Design review: a minibinder against a bacterial DUF427 domain-containing protein

The site on this bacterial DUF427 domain-containing protein poses a mixed chemical problem. Small nonpolar side chains lie among exposed backbone groups and charged loops, so a binder must cover the former while accommodating polar groups that water already serves well. The structures and binding effects described here are computational estimates, and confirming them would take experiments.

Target sequence: MINKTEPESVWDYPRPPRMEPTPRHLRIVHGGIVIAETSQSLRILETSHPPVYYIPQSDIAMKHIVPSAKRSSFCEWKGSADYWNIVINDAVVRDAAWSYPKPTGSFAALKDHLAFYASRVDECYVDGEKVQPQPGDFYGGWITSHVRGPFKGPPGTMGW

Starting binder, 63 residues: NMTIKELADLLMALTPGDKDIHAKIRKVIKTYPGDPERIRKFLRVNIAERLEDIARGGKPPNQ

Here is the predicted structure of the unmutated complex.
């Protein structure tokens, strides 16, 4: 069911970030394959960022998801992140997703969830609406009409 | 058809001095003992990426 109320302002999101479950339907398609489909994801809300969705591995076509040799990165709130490639036949998308194998503190429920960069796959959907990727290529926020910016990512927003 | 050991040795040889990647190779092998095809896919994809980077005169994978 699509929410008809006012869009959420990302500037009302907290810092430090909050994690919450969402019943919104998510779908990811790449190379003609449904990579993920779920209504039981977690989303991370942080000031200036569109939501980042974390999908439980049970709702991901994990046979196409292969660990990446990219070095772990560190988030002071969530811990160390590992990266994943999407592999379909001979086609490889490098570092299309990430996860926190040992999430710390209030983010413990992120264990066994992956988040995907919308800019690195063919299509992502929230409640049937095609996602626009957060600008800046370093962030994994998913922009849809239920959220309102301005969004961190473009040049000049590093301090946001 | 290379064994997992042969593939792992090759990827380690292609990433000399990279302790993070070497530790990750060992971790992947330990994590998926019942899924050898996932281990082989991990190794083959990363070998191919490293060989491509070398062919371009590129930096190690963490660049």
């Amino acid at each position: 069911m699509i929410n008809k109320t006012e869009p959420e302002s990302v500037w009302d999101y907290p810092r430090p970030p909050r994690m919450e479950p969402t019943p919104r339907h998510l779908r990811i398609v790449h190379g003609g394959i449904v990579i993920a489909e779920t209504s039981q994801s977690l989303r991370i809300l942080e000031t200036s960022h569109p939501p980042v969705y974390y999908i439980p591995q049970s709702d991901i076509a994990m046979k196409h998801i292969v660990p990446s040799a990219k070095r772990s990165s560190f988030c002071e709130w969530k811990g160390s992140a590992d990266y994943w490639n999407i592999v379909i036949n001979d086609a490889v998308v490098r570092d299309a997703a990430w996860s926190y194998p040992k999430p710390t503190g209030s983010f413990a429920a992120l264990k066994d969830h992956l988040a995907f960069y919308a800019s690195r796959v063919d299509e992502c959907y929230v409640d049937g609406e095609k996602v626009q990727p957060q600008p800046g290529d370093f962030y994994g926020g998913w922009i849809t009409s239920h959220v309102r910016g301005p969004f961190k990512g473009p040049p000049g927003t590093m301090g946001w | 058809n290379m064994t997992i050991k042969e593939l792992a040795d090759l990827l380690m040889a292609l990433t000399p001095g990279d302790k993070d990647i070497h530790a990750k190779i060992r971790k992947v092998i330990k994590t998926y003992p019942g899924d050898p095809e996932r281990i082989r896919k991990f190794l083959r994809v990363n070998i191919a990426e490293r060989l491509e980077d070398i062919a371009r005169g590129g930096k190690p994978p963490n660049q």

Each mutant is made from the current lead, initially the starting binder, and compared with it. Substitutions carry forward only when a mutant takes the lead.

1. In the binder's second helix, aspartate 20 changes to glutamate and lysine 24 to asparagine. Asp20 rests against target Arg71, and Lys24 hydrogen-bonds to the backbone of target Ser68. The mutant ranks far lower and cannot be placed reliably. Asparagine may be too short to keep the backbone bond, but the two effects cannot be separated.

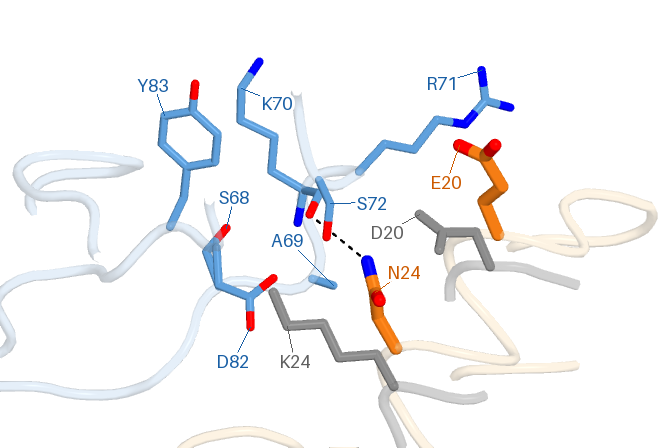
Binder aspartate 20 to glutamate and lysine 24 to asparagine, with old side chains gray, new ones orange and target residues, including Ser68 and Arg71, blue. These views use one predicted model apiece and draw its polar contacts as dashes; the text follows the consensus of the predictions, so the two can differ.

2. Valine 45 to asparagine alters a residue of the binder's third helix that touches target Val92. The substitution is predicted to be deleterious. No dependable model of the complex emerges, but a polar amide is probably a poor partner for valine.

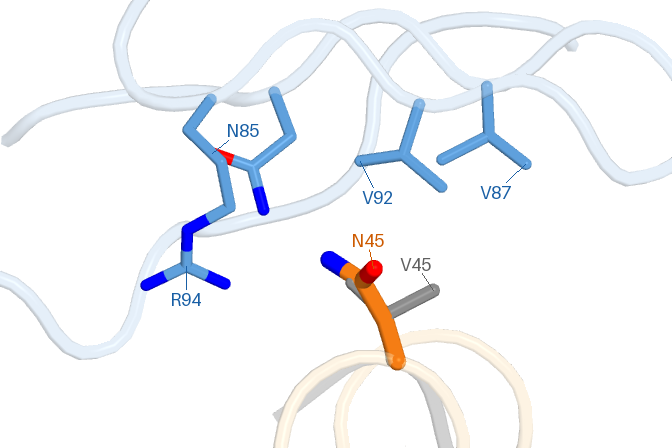
Binder valine 45 to asparagine, near target Val87 and Val92.

3. Phenylalanine 42 to alanine is paired with glutamate 49 to proline, both in the binder's third helix. The ring covers target Pro67 and Ala69, while the acid forms a salt bridge with target Arg94. Predicted binding is far weaker, and the geometry is uncertain. Lost packing, a lost charge pair and a helix distorted by proline could all contribute.

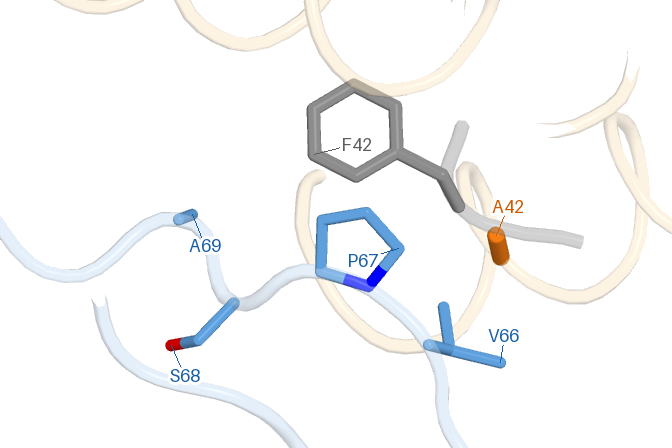
Binder phenylalanine 42 to alanine, near target Pro67 and Ala69.

4. Aspartate 20 to phenylalanine replaces the binder's acid beside target Arg71. This mutant ranks higher and becomes the current lead. Phe20 contacts target Lys70 as well as Arg71, and its broad face likely suits their long side chains, which offer hydrocarbon surface as well as charge.

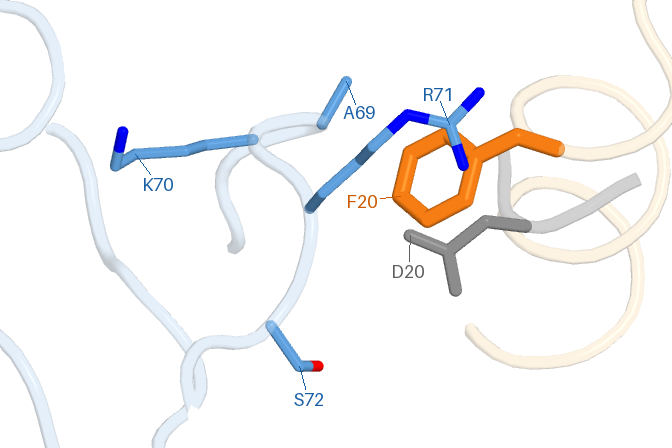
Binder aspartate 20 to phenylalanine, near target Lys70 and Arg71.

5. Binder phenylalanine 20, against target Lys70 and Arg71, changes to glutamate, and glutamate 49, paired with target Arg94, changes to lysine. The combination is expected to hurt greatly. Its placement is unresolved, though removing the ring and setting a positive charge opposite Arg94 are both plausible costs.

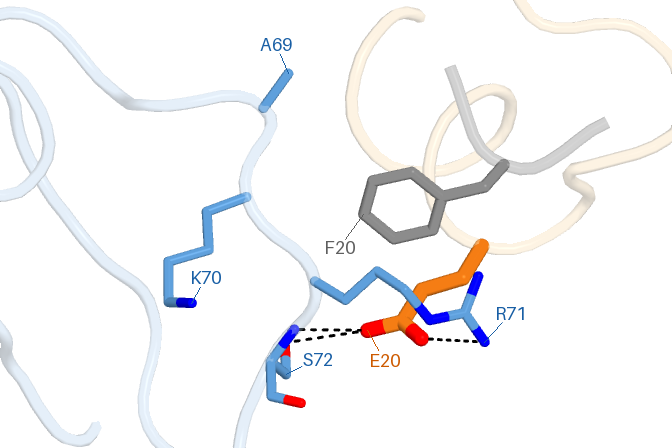
Binder phenylalanine 20 to glutamate, near target Lys70 and Arg71.

6. Phenylalanine 20 to leucine puts a branched side chain where the binder's ring meets target Lys70 and Arg71. The mutant is predicted to bind worse. Its contacts cannot be assigned reliably, but the result suggests that hydrophobicity alone does not replace a flat aromatic face.

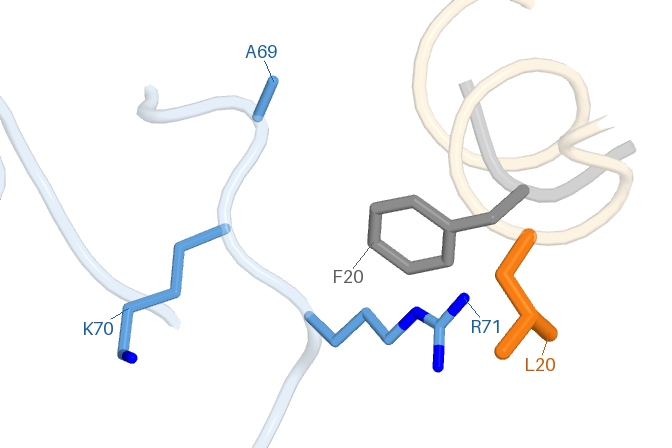
Binder phenylalanine 20 to leucine, near target Lys70 and Arg71.

7. Lysine 41 to alanine shortens a residue of the binder's third helix that touches target Val66 and hydrogen-bonds to the backbone of target Lys63. The substitution is predicted to be neutral and is not kept. Alanine still reaches Val66, so the lost hydrogen bond appears to add little.

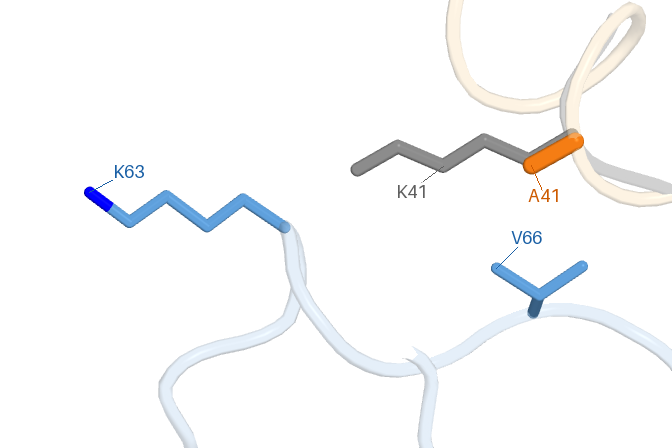
Binder lysine 41 to alanine, near target Lys63 and Val66.

8. Isoleucine 21 to arginine changes a contact between the binder's second helix and target Ala69. It ranks lower. Arg21 still touches Ala69, and new contacts include a salt bridge from binder Asp53 to target Arg94. However, binder Phe20 loses target Lys70 and binder Arg38 loses target Pro67, which may outweigh the gains.

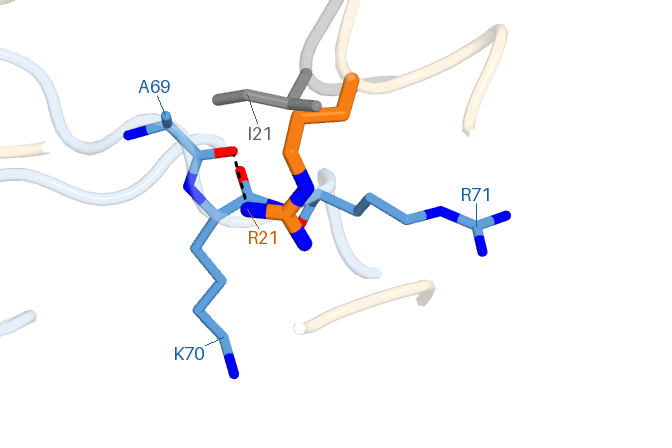
Binder isoleucine 21 to arginine, near target Ala69 and Lys70, with the old binder overlaid on the new pose.

9. Lysine 41 to tyrosine introduces a ring where the binder meets target Val66 and the Lys63 backbone. Weaker binding is predicted, with no trustworthy arrangement of the complex. Because alanine is tolerated, the ring's bulk is a likelier cause than the loss of lysine.

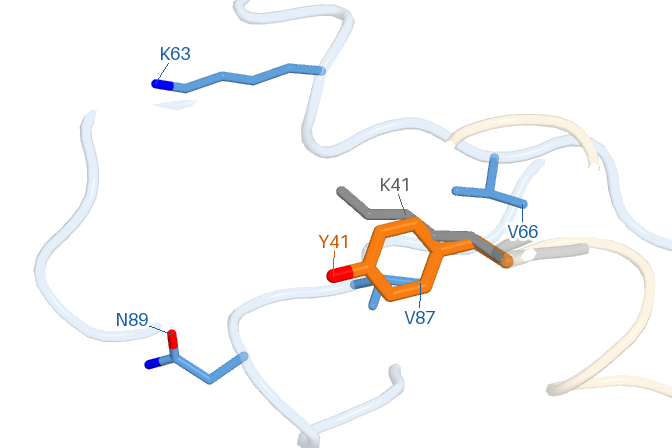
Binder lysine 41 to tyrosine, near target Lys63, Val66 and Val87.

10. Phenylalanine 42 to tyrosine adds a hydroxyl to the binder ring covering target Pro67 and Ala69. This is expected to hurt. Tyrosine touches the same residues, so the contacts do not explain the result.

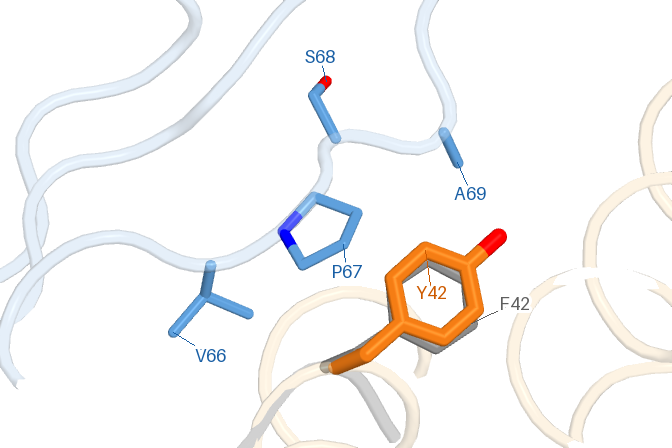
Binder phenylalanine 42 to tyrosine, near target Pro67 and Ala69.

11. Lysine 41 to glutamate accompanies phenylalanine 42 to tryptophan. The binder's lysine contacts target Lys63 and Val66, and its phenylalanine contacts target Pro67 and Ala69. The mutant ranks far lower and has no convincing docked position. The charge reversal, the larger ring or both may be responsible.

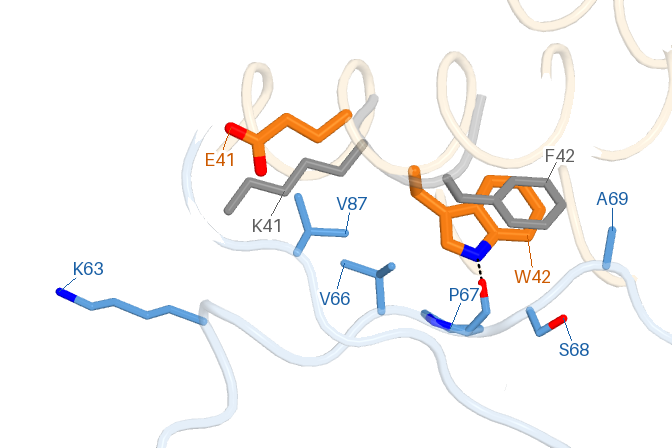
Binder lysine 41 to glutamate and phenylalanine 42 to tryptophan, near target Lys63, Val66 and Pro67.

12. Arginine 38 to lysine alters a residue of the binder's third helix that hydrogen-bonds to the backbone of target Met62 and Ile65 and leans on target Pro67. Predicted to bind more tightly, this mutant becomes the current lead. Lysine keeps the same contacts, leaving the gain unexplained, although its compact amine may fit the backbone carbonyls more easily.

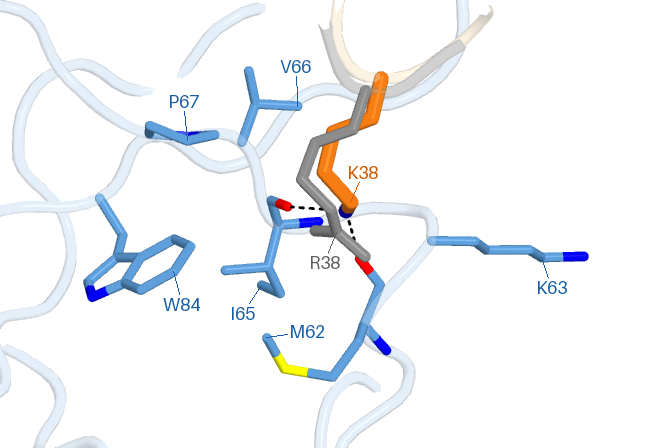
Binder arginine 38 to lysine, near target Met62, Ile65 and Pro67.

13. Phenylalanine 20 to aspartate restores the binder's starting residue in place of the ring against target Lys70 and Arg71. The substitution is predicted to be deleterious. Asp20 forms a salt bridge with Arg71 but loses Lys70, while binder Lys24 and Asn46 gain contacts with target Ser68 and Ala69, respectively. These additions apparently do not repay the lost aromatic packing.

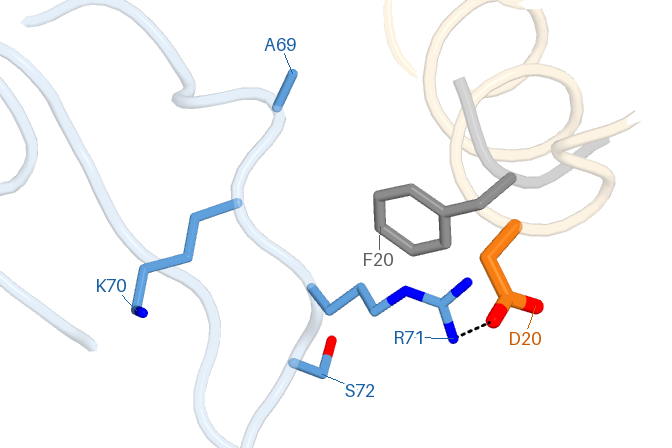
Binder phenylalanine 20 to aspartate, near target Lys70 and Arg71.

14. Phenylalanine 20 to alanine and lysine 38 to alanine shorten two binder side chains. The first lies against target Lys70 and Arg71, and the second engages target Met62, Ile65 and Pro67. The mutant is predicted to bind far worse, and its orientation is unclear. Both contact patches are probably weakened, in unknown proportions.

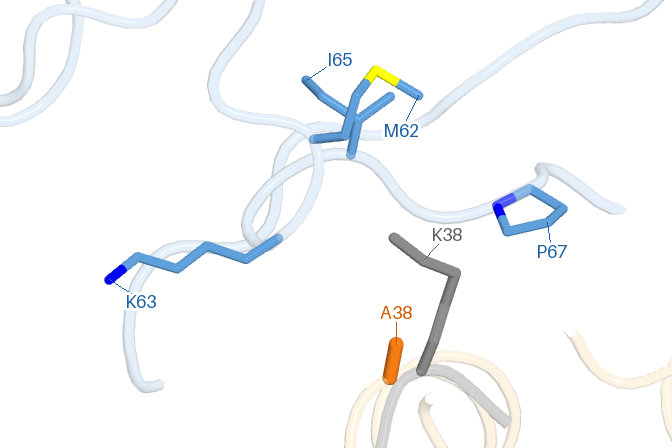
Binder lysine 38 to alanine, near target Met62, Ile65 and Pro67, with the mutant overlaid on the earlier design's pose.

15. Phenylalanine 20 to glutamate, now alone, replaces the binder's ring beside target Lys70 and Arg71. The mutant ranks lower. The binder shifts, and Glu20 forms a salt bridge with Arg71 and hydrogen bonds with target Ser72. Binder Lys24 pairs with target Asp82, but binder Lys38 loses target Pro67. As with aspartate, added polar contacts seem worth less than the ring.

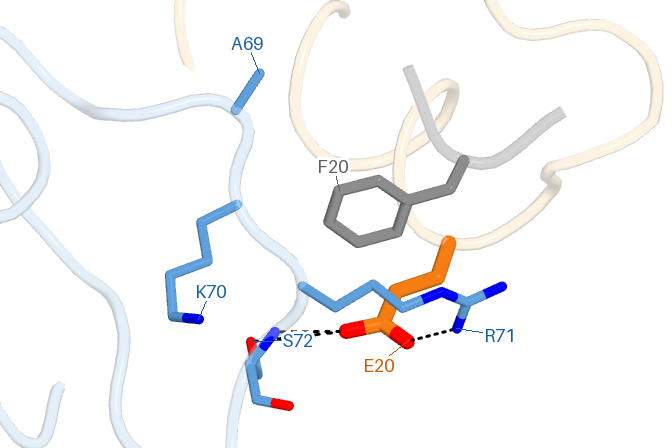
Binder phenylalanine 20 to glutamate, near target Lys70, Arg71 and Ser72.

16. Lysine 41 to alanine is combined with asparagine 46 to alanine in the binder's third helix. In the current lead, Lys41 touches target Val66 and Asn46 hydrogen-bonds to target Arg94. The mutant ranks far higher and takes the lead. Ala41 retains Val66, and Ala46 only grazes target Ala69. Binder Lys38 and Phe42 gain contacts with target Val66 and Ser68, respectively, although binder Glu49 nears the like-charged target Asp95. Smaller side chains may let the helix settle closer. The neutral result in mutant 7 points toward position 46 or the combination, but Ala46 is never tested alone.

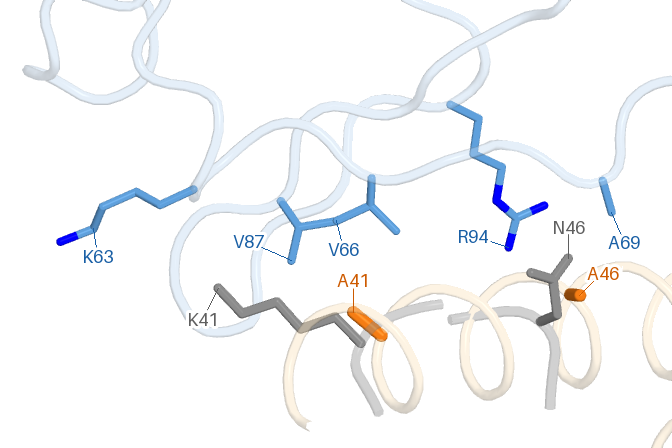
Binder lysine 41 to alanine and asparagine 46 to alanine, near target Val66, Ala69 and Arg94.

Mutant 16 is the best design overall and ranks far higher than the start. It carries aspartate 20 to phenylalanine, arginine 38 to lysine, lysine 41 to alanine and asparagine 46 to alanine, and its interface is predicted with confidence.

Final sequence: NMTIKELADLLMALTPGDKFIHAKIRKVIKTYPGDPEKIRAFLRVAIAERLEDIARGGKPPNQ

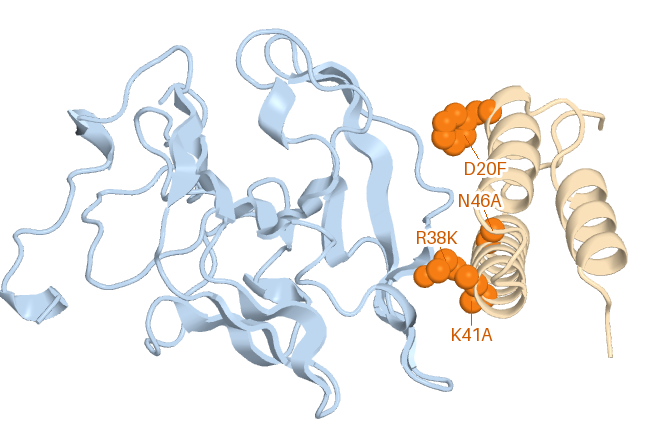
The final complex, with the target pale blue, the binder pale orange and side chains that differ from the start as orange spheres.

The predictions favor phenylalanine at binder position 20 against target Lys70 and Arg71, lysine at 38 for the backbone of target Met62 and Ile65, and phenylalanine at 42 over target Pro67 to Ala69. They also favor nonpolar Ile21 and Val45 on the binder, facing target Ala69 and Val92, and alanines together at 41 and 46. Binder Glu49 and Glu52 pair with target Arg94, and binder Asp18 with target Arg71, although no mutant isolates their value.

On the binder, the predictions argue against acids or leucine at 20, arginine at 21, tyrosine at 41 or 42, and asparagine at 45. In these models, extra salt bridges and hydrogen bonds do not make up for giving up well-fitted packing.